Mutations in an antibody Fv directed at a STAS/SEC14 domain

The surface covered by the starting antibody lay mostly on two helical stretches of a STAS/SEC14 domain-containing protein from Chloroflexota. One presented acidic side chains, and the other tyrosines, aliphatic residues and positive charges. All structures and binding outcomes described here were computed predictions, and none was measured experimentally.

Target sequence: MKSRWVTHHGVPIFIADFSHRGSNVDEIAAECQAIRQELSGRPAHSVRSVSYVEGTLANEDIIHELLELVKVTNQYIEKRAVVGVSGYRRYLLYAFSKVVGELKFNVFDTLEEALDWLASPKGA

Starting Fv: VH: QLQLQESGPGLVKPSETLTLTCTVSGGSIDEVFIAWVWIRQPPGKGLEWIGHIFDGGYTYYNPSLKSRVTVSVDTSKNQFSLKLNSVAATDTALYYCARKFFERKKSAIDIWGQGTLVTVSS VL: QSALTQPASVSGSPGQSITISCTGTSSDIGAYNYVSWYQQHPGKAPELMIYKVSKRPSGVSDRFSGSKSGNTASLTISGLQAEDEADYYCSSLDIDDRIVFGGGTKLTVL

Predicted starting complex, target first:
């Protein structure tokens, strides 16, 4: 499982790491299953998370896996950052938010920028 | 049954702007994961993608045309449009509007308009 | 600009099978499973025959089949019939989210 917890400036943050998977749907599905298990049973809106998607293609099967994950886990997320989106993947964020209804997030260029924002007291 | 119909001028002078409109009937233009596409076919030649637009205003263009092309949506009229600036004789073609799915469905262009011929002539 | 390569023409006799190739790159056909095939009769709009490499829309004969290997997709038409005489185009999405078409193949039924 590439996804992990880090402590950044004293704040626990979950890194949902889907980076550098190319078109490998099986690796994405395995990561999604592990994330579901990790977040299951946590208090509602208790997790600060960054989704790191750099180097992973937005093919139909990967889109499906990520959307299903968001549907199940969004209830646990307090703050969400996204790193590694460009081109069509920016449309995917808009499309996901429309399907899920109340998906809030901020987009960042680097993981460090996202972690700084997630650790910020004003970012709640 | 969703249908697409192109409308616009059949004749345009060189250096002028071509504007075409596609009317969507029997369905909504505002559905996620659907791209509204413009494609052209010069006489006796193959298909060329011009550009497309998703709901929310996200646009993608053929790099060879990007400096001259704009695609837009008018959700109140259930229409999308093509604007091609500074036309030349090489822009003479049959112009199609079309629908493309991107997620969980066909991931292909499944509905085409009839096409409208545009001639660029002085 | 052509990103996908097709033969200009193919021909066959009624009842035969023919195959039309479509060659791209690792950045389009090789990157995605979004290959589609369109049939265009003279004076008419193109019609979707195959999507997602090998799937047929409702109403398309099972004589039409698709496959890919590496960067090359193929359309096979079995039991060739006179009405199959048309132009055929392959299409794919590339990693920059551009729609690319092949140059087209004229199928003649002898």
């Amino acid at each position: 499982m590439k996804s992990r917890w880090v402590t950044h400036h004293g704040v626990p943050i979950f890194i949902a790491d889907f980076s550098h998977r190319g078109s490998n749907v099986d690796e994405i599905a395995a990561e999604c299953q592990a994330i579901r298990q990790e977040l299951s049973g946590r208090p509602a809106h208790s997790v600060r998370s960054v989704s790191y998607v750099e180097g992973t293609l937005a093919n139909e099967d990967i889109i499906h896996e990520l959307l299903e994950l968001v549907k199940v886990t969004n209830q646990y997320i307090e703050k969400r950052a996204v790193v590694g989106v460009s081109g069509y993947r920016r449309y995917l964020l808009y499309a996901f938010s429309k399907v899920v209804g109340e998906l809030k997030f901020n987009v960042f260029d680097t993981l460090e920028e996202a972690l700084d924002w997630l650790a910020s007291p004003k970012g709640a | 049954q969703l249908q697409l119909q192109e409308s616009g001028p059949g004749l345009v002078k060189p250096s002028e702007t071509l504007t075409l409109t596609c009317t969507v009937s029997g369905g909504s233009i505002d559905e996620v994961f659907i791209a509204w596409v413009w494609i052209r076919q010069p006489p006796g030649k193959g298909l060329e993608w011009i550009g497309h637009i998703f709901d929310g205003g996200y646009t993608y263009y053929n790099p060879s045309l990007k400096s001259r092309v704009t695609v837009s949506v008018d959700t109140s009229k259930n229409q999308f449009s093509l604007k091609l600036n500074s036309v030349a004789a090489t822009d003479t073609a049959l112009y199609y509007c079309a629908r493309k799915f991107f997620e969980r469905k066909k991931s292909a262009i499944d509905i085409w308009g009839q096409g409208t011929l545009v001639t660029v002539s002085s | 600009q052509s990103a996908l390569t097709q033969p200009a023409s193919v021909s066959g006799s009624p009842g035969q099978s023919i195959t039309i190739s479509c060659t791209g790159t690792s950045s389009d056909i090789g990157a995605y499973n979004y290959v589609s095939w369109y049939q265009q009769h003279p004076g008419k709009a193109p019609e979707l025959m195959i999507y997602k490499v090998s799937k047929r829309p409702s109403g398309v004969s099972d004589r039409f089949s698709g496959s890919k290997s590496g960067n090359t997709a193929s359309l096979t038409i079995s039991g060739l019939q006179a009405e199959d005489e048309a132009d055929y185009y392959c299409s794919s999405l590339d990693i920059d989210d551009r729609i690319v078409f092949g140059g087209g193949t004229k199928l003649t039924v002898l």

Binder residues are marked HC (heavy chain) or LC (light chain), and unmarked residues belong to the target. Numbering is sequential along each chain. Each variant was made from the template, meaning the best design up to that point.

Variant 1 combined HC E to T at position 103 and K to E at 105 with LC A to V at 31 and L to R at 93. HC E103 had rested against I63, while the others had little or no target contact. The variant was strongly favored by the calculation and became the template. LC R93 formed a salt bridge with E60, hydrogen-bonded to the A58 backbone and met Y88, and LC V31 reached L57, although LC K52 lost its bridge to E60. A positive side chain plausibly suited this acidic patch, but its contribution was not isolated.

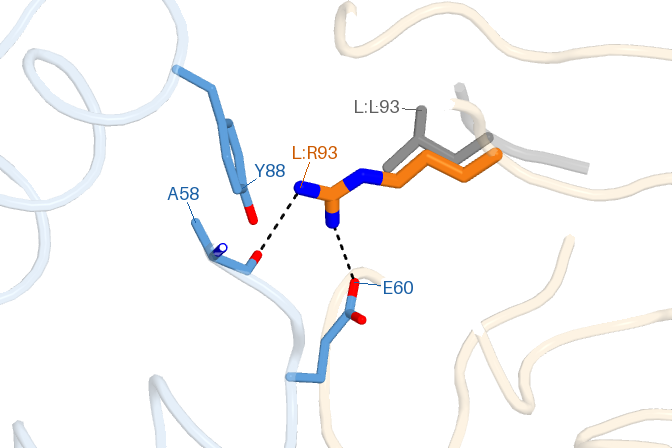
LC L to R at position 93 near A58, E60 and Y88, with the old side chain gray, the new one orange and target residues blue. These views use one predicted model apiece and draw its polar contacts as dashes; the text counts only contacts that most of the models share.

Variant 2 changed HC D to Q at position 30, F to M at 33 and Y to W at 58. The aspartate had paired with K98, the phenylalanine had touched L67, L92, A95 and F96, and the tyrosine R90, Y91 and Y94. It ranked worse. HC W58 kept the same partners, but neutral HC Q30 lost the salt bridge and HC M33 no longer packed against L67 or F96. Either loss could have mattered.

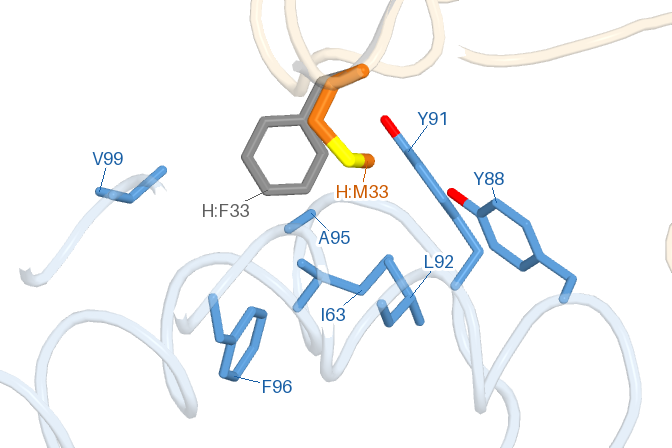
HC F to M at position 33 among Y91, L92, A95 and F96.

Variant 3 carried only HC D to W at position 55, where the aspartate had hydrogen-bonded to Y94 and paired with K98. It came out far behind in the prediction and could not be placed reliably on the target. In this template, the bulky ring apparently did not compensate for those polar bonds.

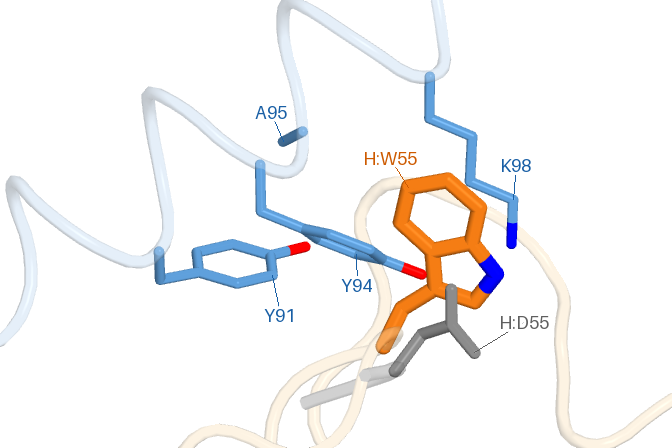
HC D to W at position 55, overlaid on the template pose near Y94 and K98.

Variant 4 introduced HC I to A at position 34, G to P at 56, Y to N at 60 and T to E at 103. HC Y60 had hydrogen-bonded to the backbone of G87 and Y88, whereas the others only grazed the target. It was a much poorer predicted binder, with an uncertain placement. Losing the tyrosine or constraining CDR-H2 with proline may have been responsible.

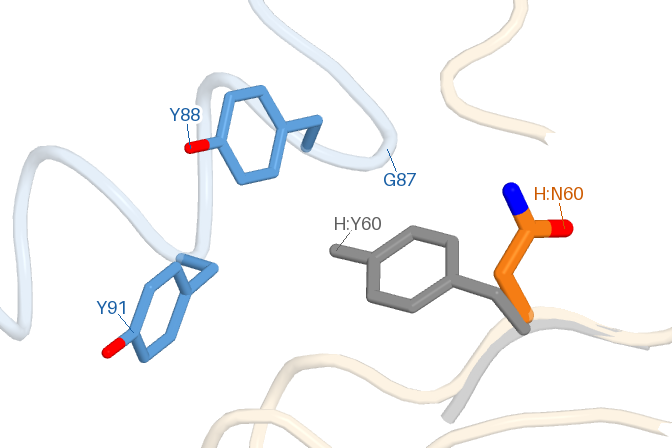
HC Y to N at position 60, overlaid on the template pose near G87 and Y88.

Variant 5 comprised HC I to V at position 34, T to E at 103 and E to K at 105, plus LC R to Y at 93. Only the arginine had made firm contacts, with A58, E60 and Y88. The calculation strongly disfavored the set. LC Y93 merely brushed Y88, suggesting that the arginine's bonds were missed even though LC K52 again paired with E60.

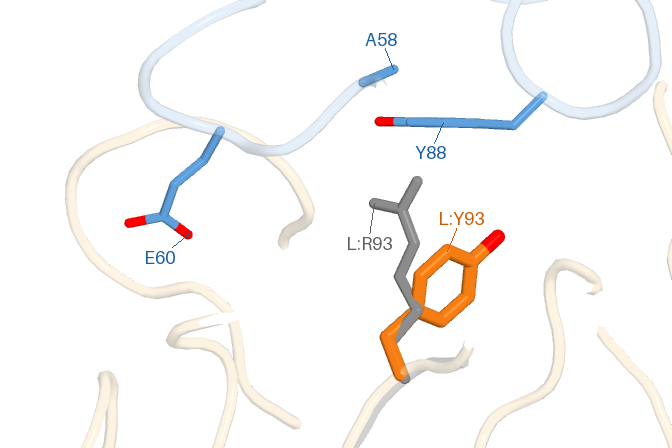
LC R to Y at position 93 beside A58, E60 and Y88.

Variant 6 changed HC D to N at position 30, I to Y at 34, F to D at 54 and Y to K at 60. The aspartate had paired with K98, the isoleucine had grazed Y91, and the two rings together had covered G87, Y88 and Y91. It ranked far worse and gave no dependable complex. Charged groups were probably poor substitutes for rings against the target's tyrosines.

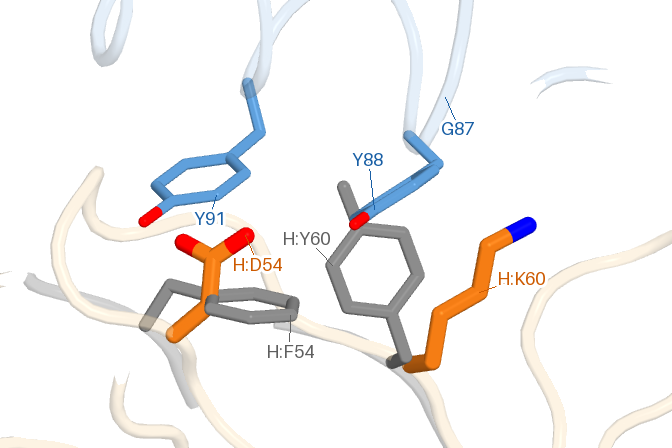
HC Y to K at position 60 and F to D at 54, overlaid on the template pose near G87, Y88 and Y91.

Variant 7 joined HC F to D at position 102 with LC V to A at 31 and R to L at 93, residues whose partners included Y88, L57 and E60, respectively. This was predicted to be very harmful, and the binding geometry was unresolved. Removing nonpolar contacts along with a salt bridge was the likely cause.

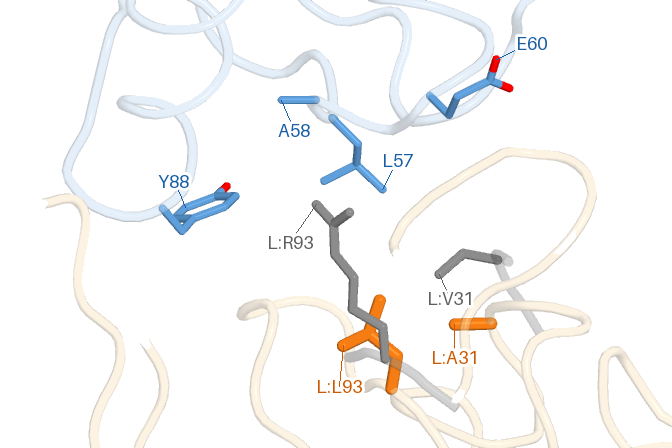
LC R to L at position 93 and V to A at 31 near L57, A58, E60 and Y88.

Variant 8 carried HC D to E at position 30 and F to M at 54, with LC R to F at 93. The charged residues had paired with K98 and E60, and HC F54 had lain against Y88 and Y91. It fell far behind in the prediction, leaving no trustworthy contacts to examine. The inability of LC F93 to form a salt bridge may have contributed.

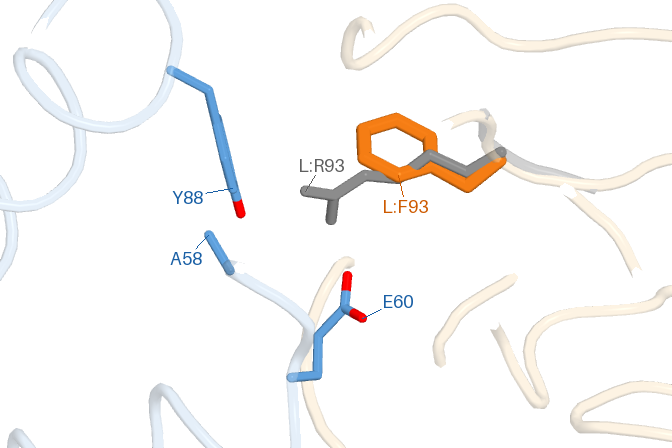
LC R to F at position 93, overlaid on the template pose near A58, E60 and Y88.

Variant 9 had one mutation, HC S to H at position 107, a site in faint contact with E60. It ranked much worse and had no well-defined placement. There may have been too little room for a ring in this part of CDR-H3.

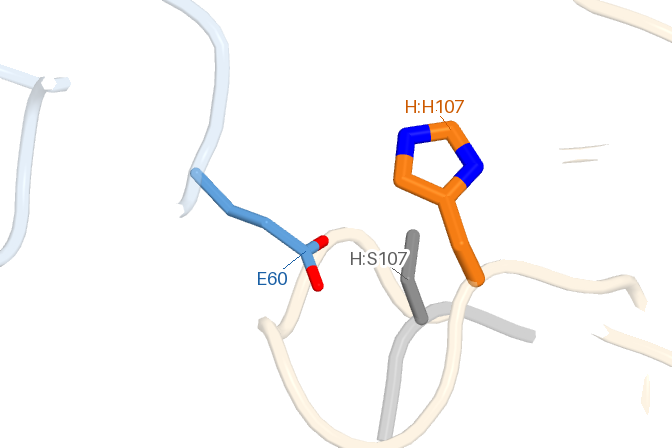
HC S to H at position 107 beside E60.

Variant 10 changed HC F to P at position 101, which had no consistent target contact. The mutation was predicted to be helpful and was carried forward. The proline also stayed off the target, but HC F102 now met I63 and HC S107 settled against E60, suggesting an indirect effect on the shape of CDR-H3.

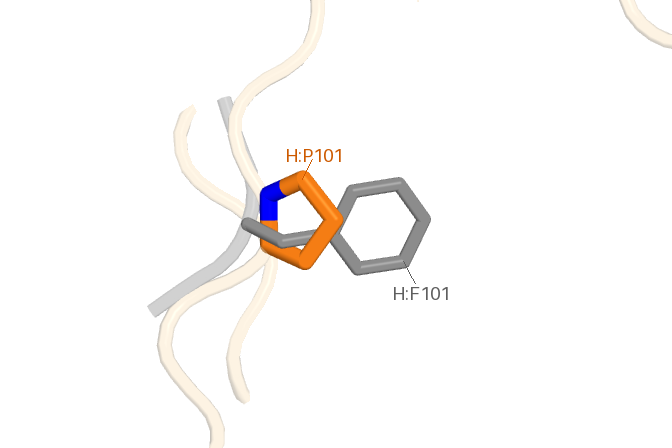
HC F to P at position 101, with no target residue close enough to draw.

Variant 11 combined HC F to Y at position 33, G to P at 56 and Y to N at 60. The phenylalanine had packed against L67, A95 and F96, the glycine had grazed Y94, and the tyrosine had touched Y88. The calculation heavily disfavored it and could not position it with confidence. A hydroxyl in a nonpolar patch may have been costly, as may the two mutations shared with variant 4.

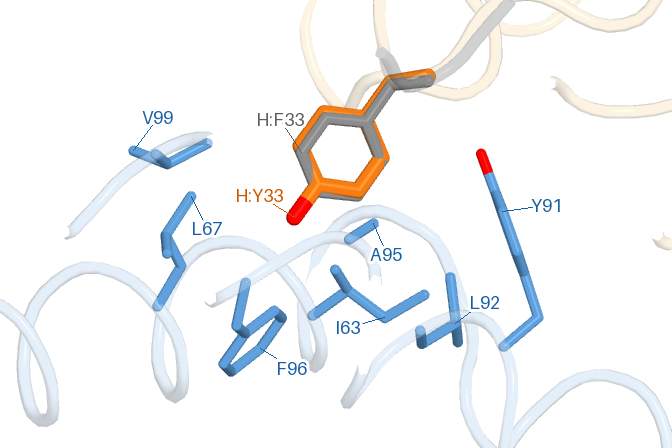
HC F to Y at position 33 among L67, L92, A95 and F96.

Variant 12 introduced HC A to F at position 35, D to W at 55 and Y to D at 60. The alanine had lacked a steady partner, the aspartate had bonded to Y91, Y94 and K98, and the tyrosine had touched Y88. It came out ahead in the prediction and became the template. HC D60 made no lasting contact, but HC F35 took up Y88, HC W55 lay against Y94, A95 and K98, and HC V32 gained A95 and V99. Because the same tryptophan fared badly in variant 3, its effect probably depended on the accompanying mutations or on HC P101.

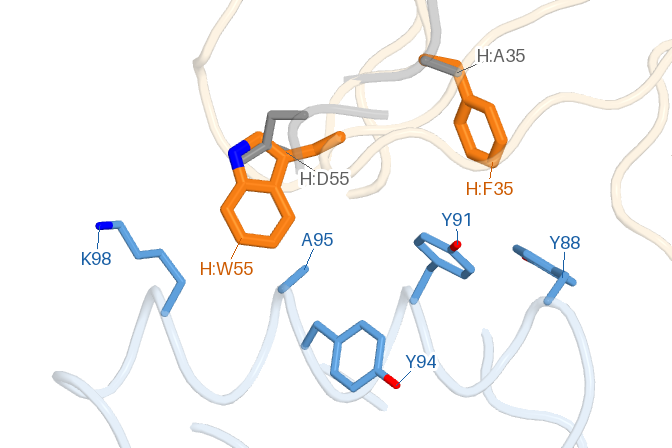
HC D to W at position 55 and A to F at 35 near Y88, Y94, A95 and K98.

Variant 13 changed HC W to D at position 55, E to D at 105 and K to L at 106, plus LC R to L at 93. Only the tryptophan, on Y94, A95 and K98, and the arginine, on E60, had engaged the target. It was a far poorer predicted binder. HC D55 only skimmed Y91 and A95, and LC L93 had no steady partner, so lost packing and lost charge pairing were both plausible causes.

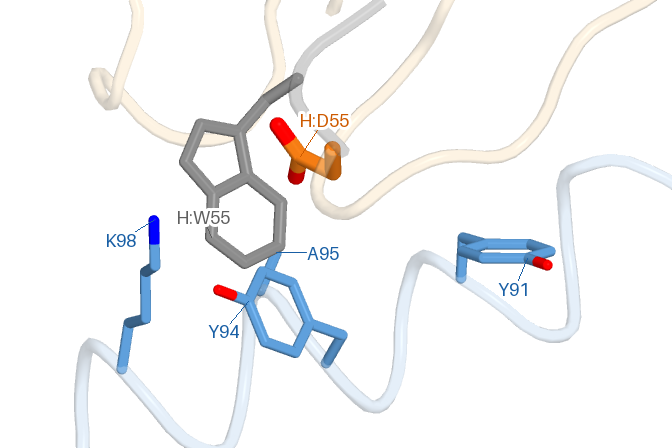
HC W to D at position 55 beside Y91, Y94, A95 and K98.

Variant 14 comprised HC F to L at position 54, G to N at 57 and Y to P at 58, with LC R to K at 93. The rings had together covered Y88, Y91, L92 and A95, the glycine had brushed Y91, and the arginine had paired with E60. It ranked far worse. LC K93 preserved the salt bridge and HC N57 met Y91, but HC L54 retained only L92 and HC P58 hardly reached Y91, pointing to lost aromatic packing.

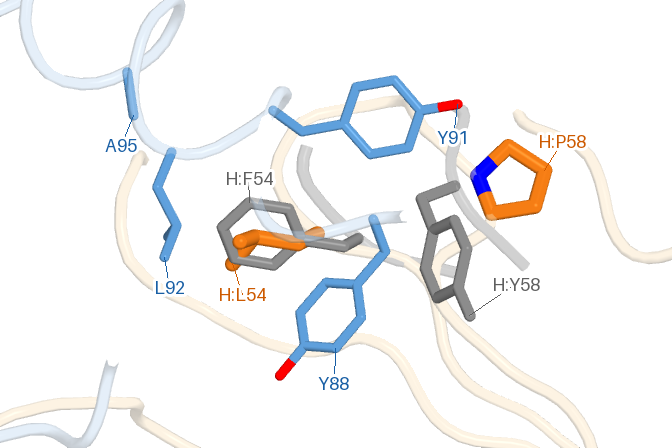
HC F to L at position 54 and Y to P at 58 near Y88, Y91, L92 and A95.

Variant 15 carried HC G to Y at position 56, where the glycine had lightly touched Y91. It was predicted to be very harmful. The tyrosine gained no firm contact, and packing shifted elsewhere, with HC V32 and HC F33 both losing V99. Glycine may have allowed a loop conformation that neither tyrosine nor proline could adopt.

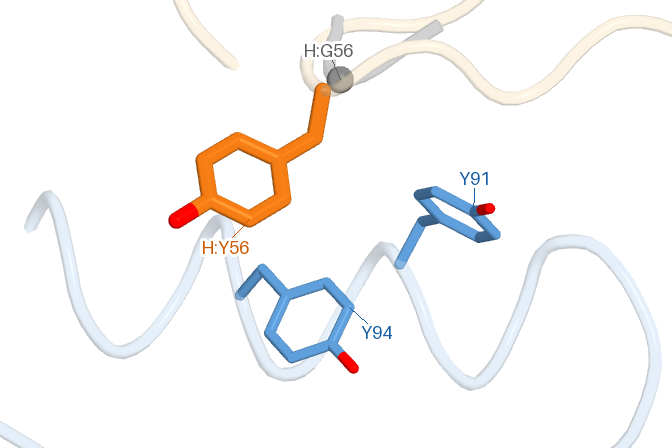
HC G to Y at position 56 beside Y91 and Y94.

Variant 16 changed HC F to W at position 33, which had nestled among I63, L92, A95, F96 and V99. It was disfavored by the calculation. The tryptophan kept these partners and added L67, while LC Y32 replaced LC I95 against L57. The contacts did not explain the decline.

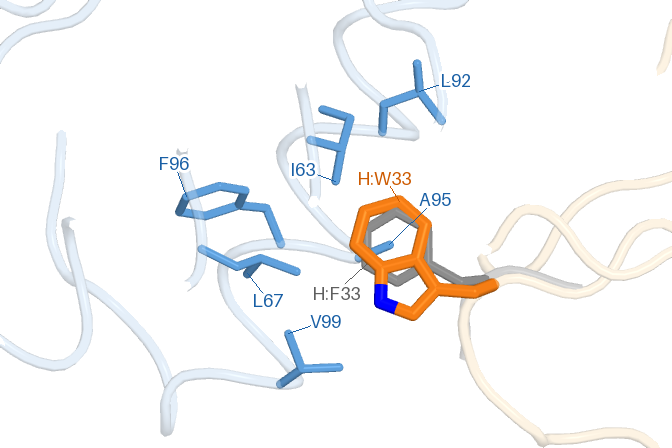
HC F to W at position 33 among I63, L67, L92, A95, F96 and V99.

The best design overall was variant 12, which retained the mutations of variants 1 and 10. It ranked far better than the starting Fv, and its interface was predicted with confidence.

Final Fv: VH: QLQLQESGPGLVKPSETLTLTCTVSGGSIDEVFIFWVWIRQPPGKGLEWIGHIFWGGYTDYNPSLKSRVTVSVDTSKNQFSLKLNSVAATDTALYYCARKPFTREKSAIDIWGQGTLVTVSS VL: QSALTQPASVSGSPGQSITISCTGTSSDIGVYNYVSWYQQHPGKAPELMIYKVSKRPSGVSDRFSGSKSGNTASLTISGLQAEDEADYYCSSRDIDDRIVFGGGTKLTVL

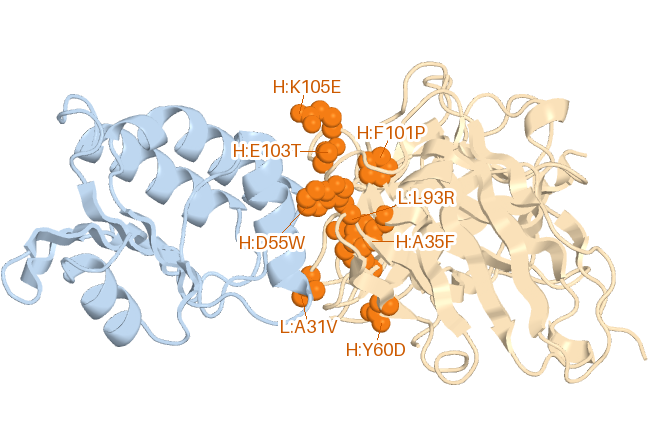
The final complex, with the target pale blue, the binder pale orange and side chains that differ from the start as orange spheres.

Taken together, the predictions favored nonpolar and aromatic coverage of the helical surface from Y88 to V99. HC F33 occupied the patch around I63, L92 and F96, with HC V32 alongside, while rings at HC positions 35, 54, 55 and 58 covered the target's tyrosines and A95. Tryptophan at HC position 55 was favored only in combination. On the acidic side, the preferred design offered positive and hydrogen-bonding groups: LC R93 for E60, LC K52 for D61 and LC Y34 for N59 and D61, with HC F102 packed nearby and HC R104 on H64. LC D97 supplied a negative partner for R89.

The predictions also favored HC G56, HC P101 and HC S107, probably for loop shape and fit. They argued against bulky residues at HC positions 56 and 107, against replacing HC F33, and against combinations that removed the rings at HC positions 54 and 58 or the positive charge at LC position 93.